What the AraC effector-binding domain of a Dyadobacter protein asks of a minibinder

A leucine stands out from a helix of the target, offering a greasy handhold amid glycines and other nonpolar side chains, with charged residues around the edges of the site. The target is an AraC effector-binding domain-containing protein from Dyadobacter, possibly just one domain of it, and its partner is a 69-residue minibinder. Nothing here is measured; structures and effects on binding are all model predictions.

Target sequence: MQLKTIAPIHVFSFETVTTLRDLSRFVRVVVRQLYKDAIQNDLEITGPVYWVYKGADGNPDTPFTLTIALPVSQTEETITNSDFKLQTLPAFRCMSCIHEGEWSKLGDTYGGIISEILVKEPAMNGENREIYINMDFDHPERNITEVQIGLI

Starting binder: MMIISEEAFLKILLVLKEKGYLSGYTEEELEEYAEEYIEENEGYFSPKAFVEAIAKRFDDPEIRRVYLR

Backbone model:
């Protein structure tokens, strides 16, 4: 567990309103298209993809904002031939933990971070982020995901 | 994917109890609530809303004041 403040990050991003139940629609497909469109627009990719959750209330059918974001170097270039948008994710104070292995067990990592927040840092901001450091669909036991729960 | 197990949920409730919250409730009553939540939400959760649901279920304004301000 680690308390962090993440500096602002420039990203090329997909943003939508969805539900927790429907997240599987975006898995694999969006990230592939983000990479393709970033390369076609000569964007310099600088890090692993982020999944950003804003406003989820735990009910599997309640709408919330999902952003899937690929870090890129800052640019003034106009994006053509893509529906994805450039934006800057703001500075982000959070409690962080590295999750090793299958994504089906991410809930255990979230639970561990919540327990640490309850001990140390009481105020959450309602945003959480997942950074997919290693995203191998064929060998899920080898995956590495950073989980970040946002703090005020 | 934010799906929590009943076991992980109960651990969180016991942390709150150890800190002096939920003192009027037995571990068995906390287990019953964890089961109820999992049944209602299919294990889905979101971190802040999860703690808020606990504070609401047990009518504990101190949890809200300390952790959800």
């Amino acid at each position: 567990m680690q308390l962090k403040t993440i500096a602002p990050i420039h990203v090329f991003s997909f943003e939508t309103v969805t539900t927790l139940r429907d997240l599987s629609r975006f898995v694999r497909v969006v990230v592939r298209q983000l990479y393709k469109d970033a390369i076609q627009n000569d964007l310099e990719i600088t890090g692993p993809v982020y999944w950003v959750y804003k406003g989820a209330d735990g009910n599997p059918d309640t709408p919330f904002t999902l952003t899937i974001a690929l870090p890129v170097s800052q640019t003034e270039e106009t994006i053509t031939n893509s529906d994805f948008k450039l934006q800057t994710l703001p500075a982000f104070r959070c409690m962080s933990c590295i999750h090793e292995g299958e994504w089906s067990k991410l809930g255990d990592t979230y639970g561990g971070i919540i327990s640490e927040i309850l001990v140390k840092e009481p105020a959450m901001n309602g945003e959480n982020r997942e950074i997919y450091i290693n995203m191998d669909f064929d060998h899920p036991e080898r995956n590495i995901t950073e989980v970040q729960i946002g703090l005020i | 994917m934010m799906i929590i197990s009943e076991e992980a949920f109960l651990k969180i409730l016991l942390v709150l109890k150890e800190k002096g919250y939920l003192s009027g409730y037995t571990e068995e009553e906390l287990e019953e609530y964890a089961e109820e939540y999992i049944e209602e939400n299919e294990g889905y959760f979101s971190p802040k809303a999860f703690v808020e649901a606990i504070a609401k279920r047990f009518d504990d304004p101190e949890i809200r004041r300390v952790y959800l301000r």

That leucine is the target's L118, initially covered by the binder's L16, K19, V51 and Y67. Each trial makes one or more replacements in the working design, meaning the best binder so far.

What does V15->N do in the binder's first helix? The valine only grazes the target's S115, L118 and V119. The modelled interface deteriorates. Asparagine forms a hydrogen bond to S115, but other contacts shift, and the binder's F45 loses the target's I114. The bond may not repay the cost of placing a polar group beside nonpolar ones.

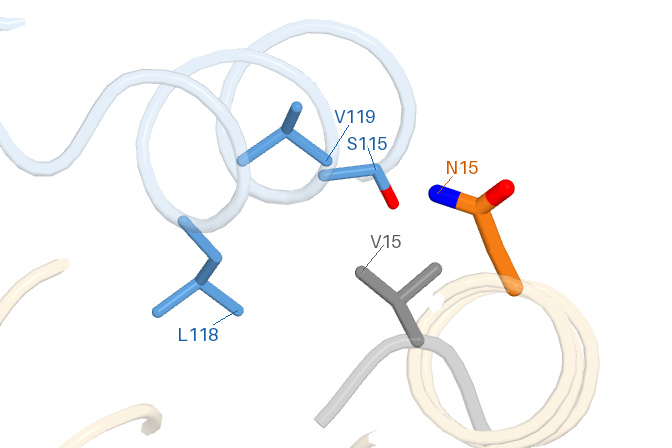
V15->N beside the target's S115, L118 and V119, with the old side chain gray, the new one orange and target residues blue. These views use one predicted model apiece and draw its polar contacts as dashes; the text goes by what most predictions agree on, which may be fewer bonds.

How does I12->H fare in the same helix? The isoleucine rests on the target's G111 and I114. This variant comes out far behind in the prediction, and the model cannot place it reliably. A polar ring probably suits this close, nonpolar surface poorly.

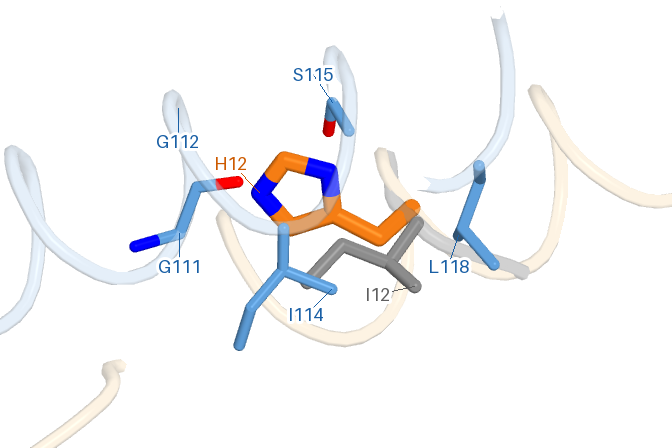
I12->H laid onto the earlier design's pose, near the target's G111, I114 and L118.

What about K19->R, further along that helix? The lysine lies against the target's L118. The modelled interaction gets stronger, and this becomes the working design. Arginine keeps that contact, hydrogen-bonds to the target's backbone at L118 and V119, and forms a salt bridge with E121. Its broad, charged tip likely serves several acceptors at once.

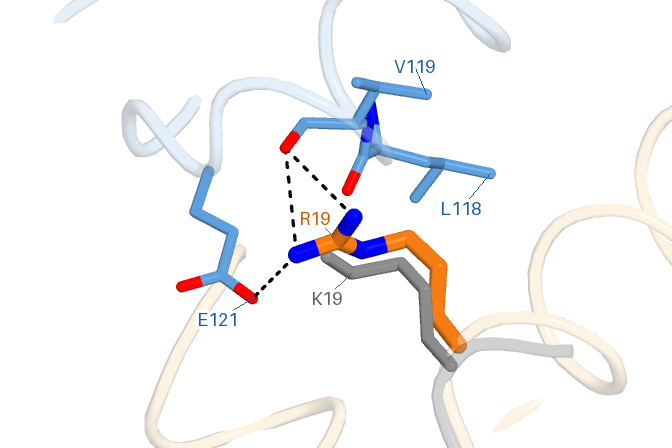
K19->R with the target's L118, V119 and E121.

What happens when M2->L, A8->T, S46->A and Y67->F come together? In the binder's loops, M2 touches the target's Y53 and Y110, while S46 meets A56 and D57. In its helices, A8 brushes the target's D108, and Y67 lies on L118 and E121. The modelled interface improves, and all four replacements are carried forward.

Leucine additionally reaches the target's L20, threonine hydrogen-bonds to D108, and phenylalanine picks up I117. The binder's Y21 also gains a hydrogen bond to the target's E121. The bonds from the old serine and tyrosine to the target's backbone at A56 and L118 disappear. The gains presumably outweigh those losses, but no single replacement can take the credit.

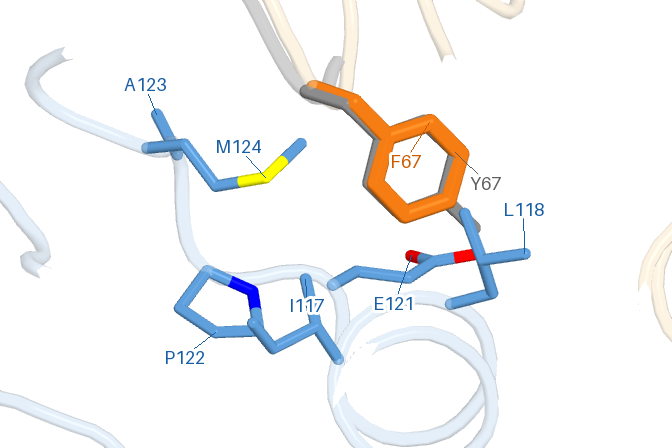
Y67->F among the target's I117, L118, E121 and M124.

Where do E42->G, A46->S, K48->L and F67->L lead? The loop residues E42 and A46 meet the target's R21 and its A56 and D57, respectively. K48, in the third helix, touches the target's M124 and G126, and F67, in the fourth, covers I117, L118 and E121. The combination is far inferior by the score. Glycine gives up the salt bridge to R21, and L67 lacks the I117 contact and a backbone hydrogen bond to M124. These losses may be responsible, since L48 keeps its neighbors and serine regains its bond to A56.

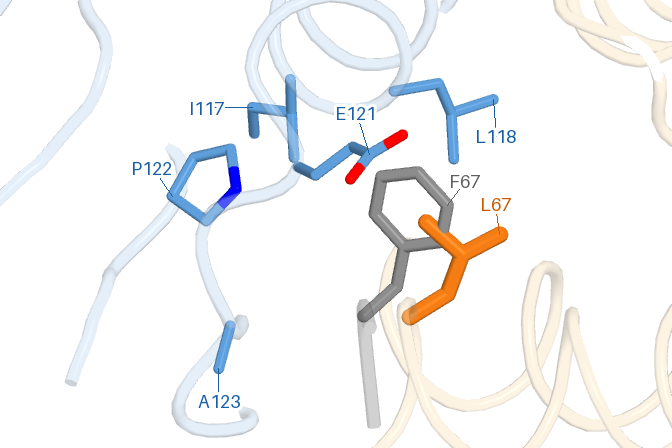
F67->L near the target's I117, L118 and E121.

Does N41->T matter in the second helix? The asparagine skims the target's loop at G58, N59 and P60. The replacement is predicted to impair binding. Threonine still skims G58 and P60, and so small a change in contacts does not explain the result.

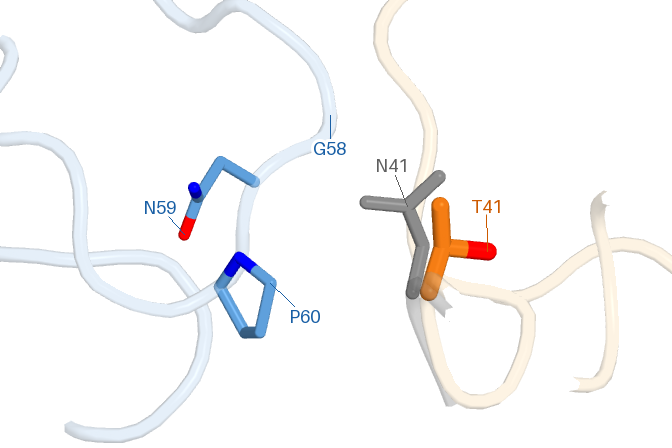
N41->T beside the target's G58, N59 and P60.

What comes of I3->T in the binder's opening loop? The isoleucine has only a glancing contact with the target's G107. The prediction is about level, so the working design stays. Threonine is just as peripheral, which suggests that little depends on nonpolar bulk here.

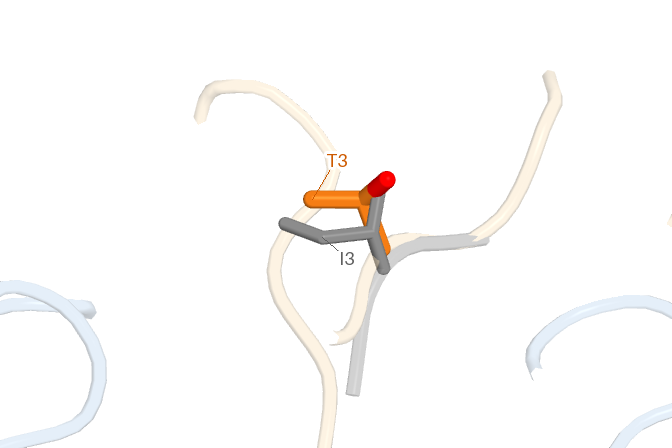
I3->T, with no target residue close enough to be drawn.

And I3->R, starting from that same light touch on the target's G107? The modelled interaction gets weaker. Arginine also just grazes G107, so the contacts offer no explanation, though its charge or length could be unwelcome.

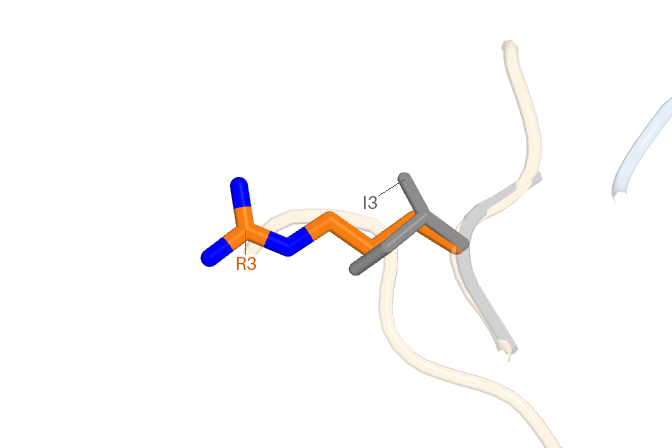
I3->R, with no target residue near enough to show.

How do A46->S, F50->Y, V66->S and F67->M work as a set? A46 sits on the target's A56 and D57, and F50, in the third helix, scarcely reaches I114. In the fourth helix, V66 touches the target's E121, while F67 spans I117, L118 and E121. The modelled interface deteriorates sharply. S46 bonds to A56, Y50 settles against I114 and S66 stays on E121, but methionine finds no lasting contact. Losing the ring at 67 is a plausible cause, although the added hydroxyls could also carry a cost.

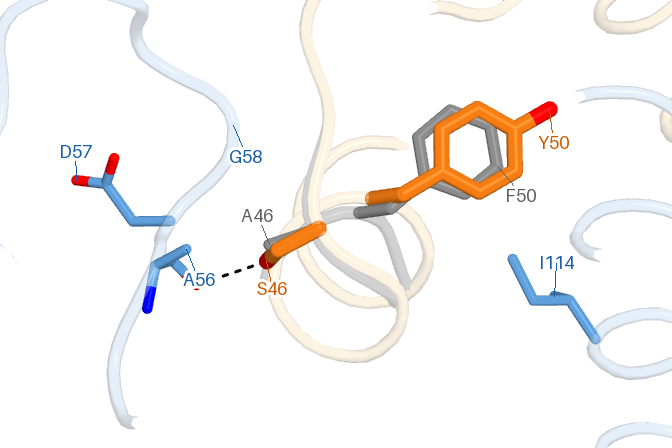
A46->S and F50->Y with the target's A56, D57 and I114.

What does F67->Y do by itself? The phenylalanine lies over the target's I117, L118 and E121. Predicted binding hardly changes, and F67 stays. Tyrosine keeps L118 and E121 and bonds to the L118 backbone, while the I117 contact, the M124 backbone bond and the hydrogen bond from the binder's Y21 drop away. The trade appears even, with either ring serving.

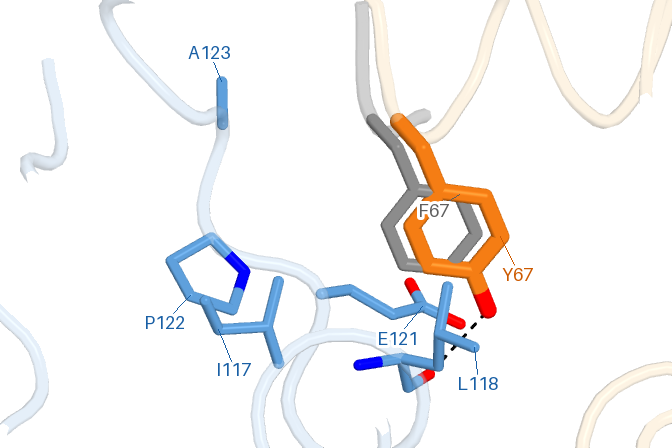
F67->Y against the target's I117, L118 and E121.

What follows from the loop replacements I3->N, Y21->Q, E42->D and Y44->F? On the target, I3 brushes G107, Y21 hydrogen-bonds to E121, E42 pairs with R21, and Y44 rests on L20, R21 and P60. The variant comes out behind in the prediction. N3, D42 and F44 preserve their contacts, but glutamine hardly reaches the target's E121, which also loses its salt bridge to the binder's R19 and now has the binder's negative E62 nearby. Disruption around E121 seems the likeliest reason.

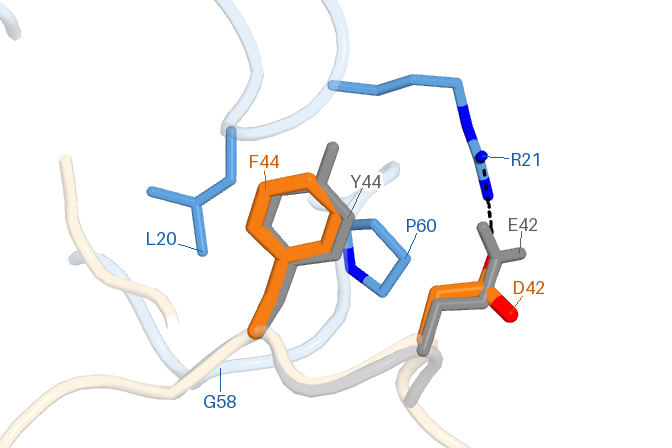
Y44->F and E42->D near the target's L20, R21 and P60.

Does I3->L make a difference? The isoleucine sits at the fringe, just reaching the target's G107. The two designs are about equal by the score, so I3 remains. Leucine makes the same faint contact, apparently adding nothing new.

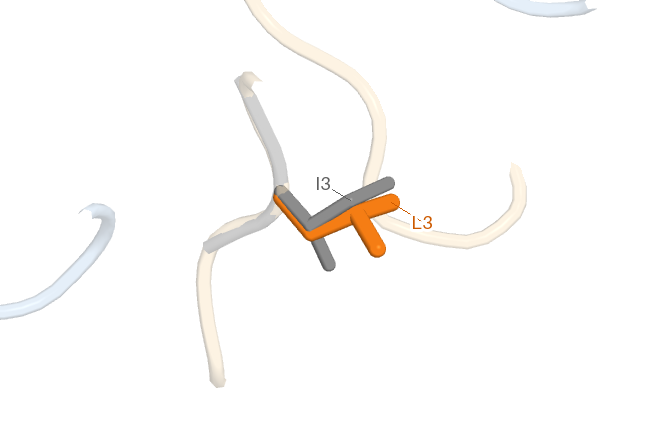
I3->L, with no target residue within drawing range.

What is the effect of I12->Q, P47->N, K48->W and F67->N? P47, in the third helix, nestles among the target's Y110, I114, N128 and I149. Elsewhere on the target, I12 covers G111 and I114, K48 meets M124 and G126, and F67 touches I117, L118 and E121. The set is predicted to impair binding severely, and no trustworthy bound arrangement emerges. Exchanging so much nonpolar surface for amides probably hurts, though the bulky tryptophan may contribute.

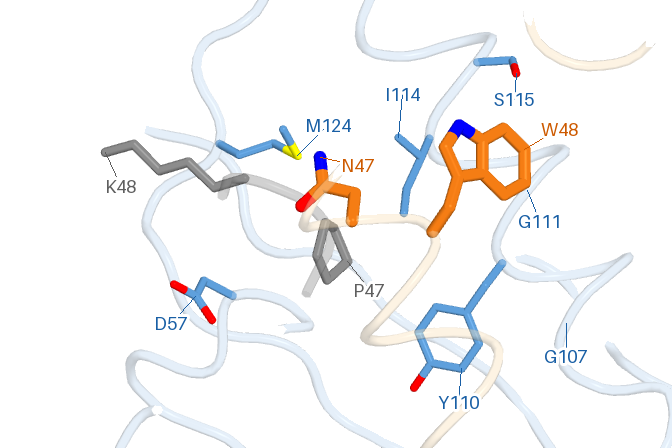
P47->N and K48->W with the target's Y110, I114 and M124.

How does V66->T turn out? The valine leans on the target's E121. The modelled interaction is essentially unchanged, and valine is kept. Threonine holds the same contact, likely because it has nearly the same branched shape.

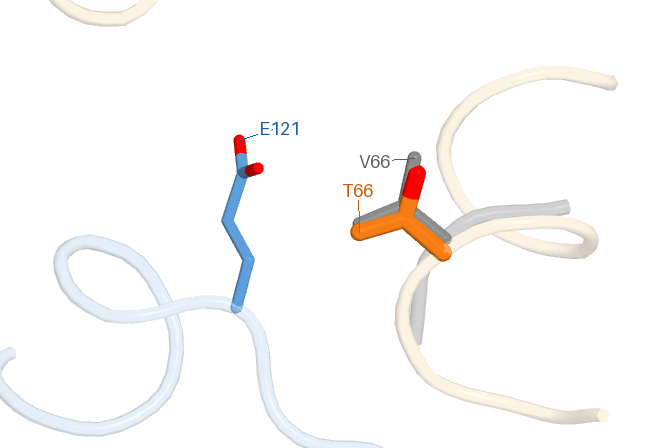
V66->T next to the target's E121.

What happens with V51->Y in the third helix? The valine fits against the target's L118 and M124. The modelled interaction gets much weaker. Tyrosine touches both, and the binder's M1 gains a hydrogen bond to the target's E130, but the binder's Y21 and F67 lose theirs to E121 and M124. The large ring may wedge the partners out of register.

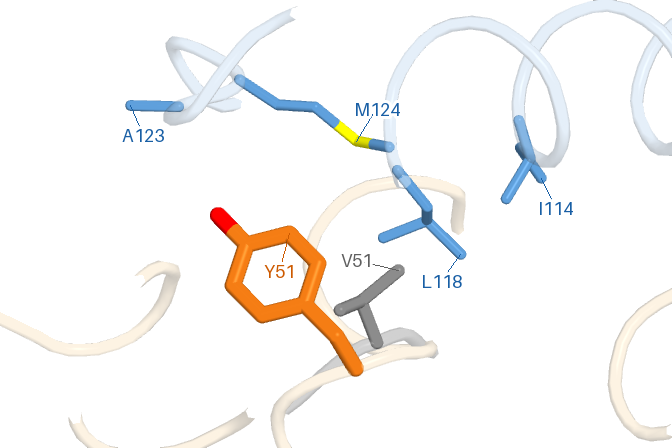
V51->Y among the target's I114, L118, A123 and M124.

And A49->N, in the same helix? The alanine's methyl group rests on the target's D57. This design is far inferior by the score. Asparagine still touches D57, while the backbone bond between the binder's F67 and the target's M124 is lost. There may be too little room for a larger side chain.

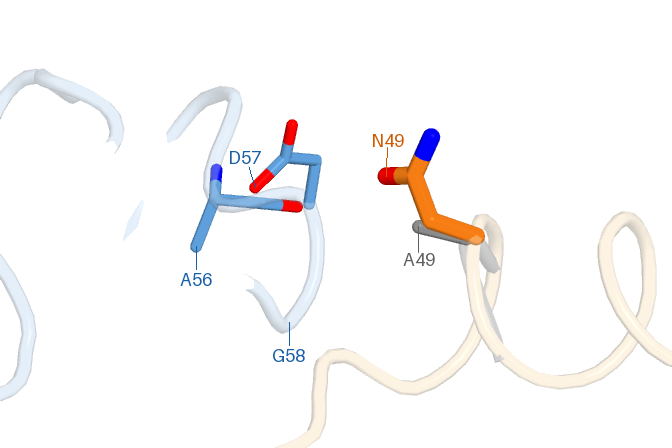
A49->N beside the target's A56, D57 and G58.

What does F50->L bring? The phenylalanine makes only marginal contact with the target's I114. The variant comes out ahead in the prediction and becomes the working design. Leucine is equally marginal, and the binder's A46 loses touch with the target's D57, so contacts do not account for the gain. Leucine might fit better within the binder itself.

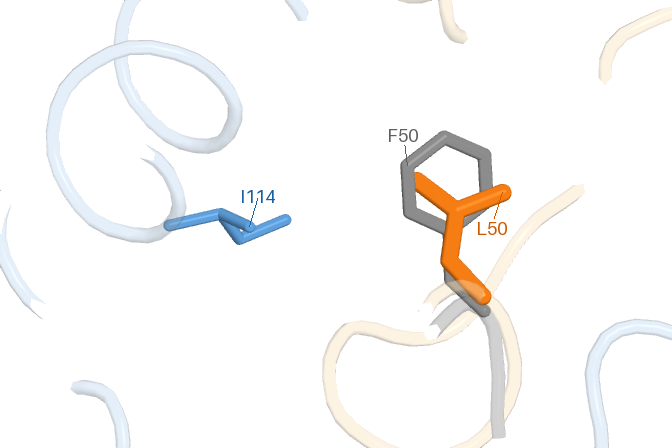
F50->L near the target's I114.

How do I4->A, I12->V, P47->L and F67->L fare together? I4, in the opening loop, grazes the target's G107. Also on the target, I12 meets G111 and I114, P47 sits among Y110, I114, N128 and I149, and F67 now covers L118 and E121. The modelled interface deteriorates greatly, leaving the binder's placement uncertain. Every new side chain is nonpolar, which suggests that shape matters as well as greasiness, though no one replacement can be blamed.

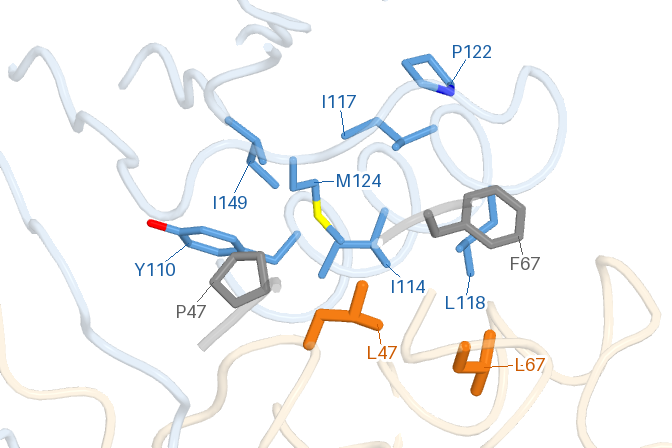
P47->L and F67->L with the target's Y110, I114, L118 and I149.

What does E42->D do alone? The glutamate forms a salt bridge with the target's R21. Predicted binding holds about steady, and E42 stays. Aspartate makes the same bridge, so the loop seems to accommodate either length.

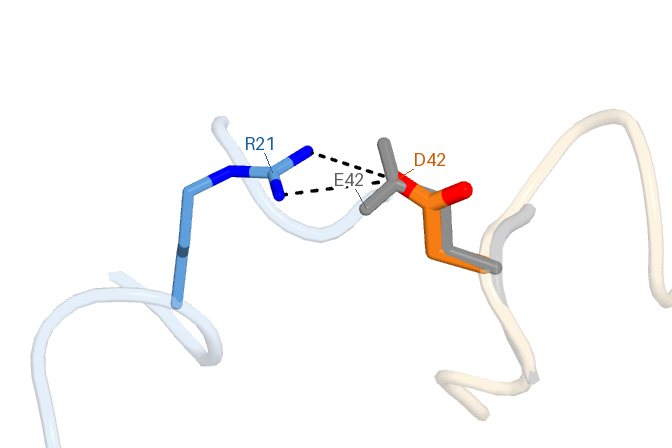
E42->D with the target's R21.

The best design overall carries M2->L, A8->T, K19->R, S46->A, F50->L and Y67->F. It is far superior to the start by the score, and its interface is predicted with confidence.

Final binder: MLIISEETFLKILLVLKERGYLSGYTEEELEEYAEEYIEENEGYFAPKALVEAIAKRFDDPEIRRVFLR

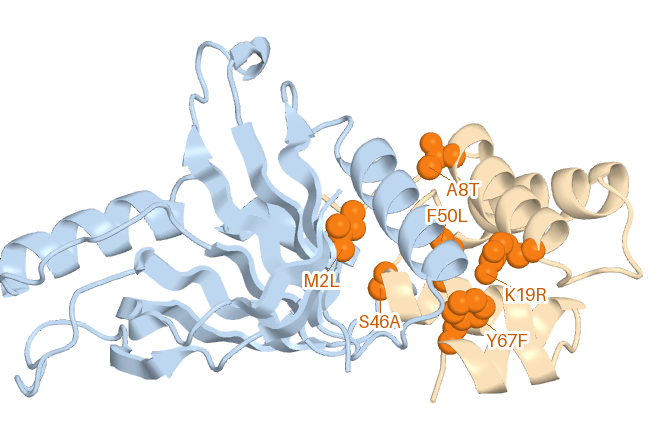
The whole final complex, with the target pale blue, the binder pale orange and side chains that differ from the start as orange spheres.

The predictions favor a closely fitted nonpolar center. The binder's I12 covers the target's G111 and I114, its P47 sits against Y110 and I149, and its L16 and an aromatic ring at 67, phenylalanine or tyrosine, cover L118. Its L2 and Y44 extend the patch to the target's L20. The case for proline at 47 and a ring at 67 is less direct, since they are removed only alongside other replacements.

Around that center, the predictions favor polar partners: arginine at 19 for the target's E121 and nearby backbone, supported by the binder's Y21, and either acid at 42 for the target's R21. Threonine at 8 may help by bonding to the target's D108. They also favor compact side chains in the third helix, with alanine at 49, leucine at 50 and valine at 51. Positions 3 and 66 allow some freedom. The replacements to avoid, as modelled, are histidine at 12, asparagine at 15, threonine at 41, arginine at 3, and added bulk such as asparagine at 49 or tyrosine at 51.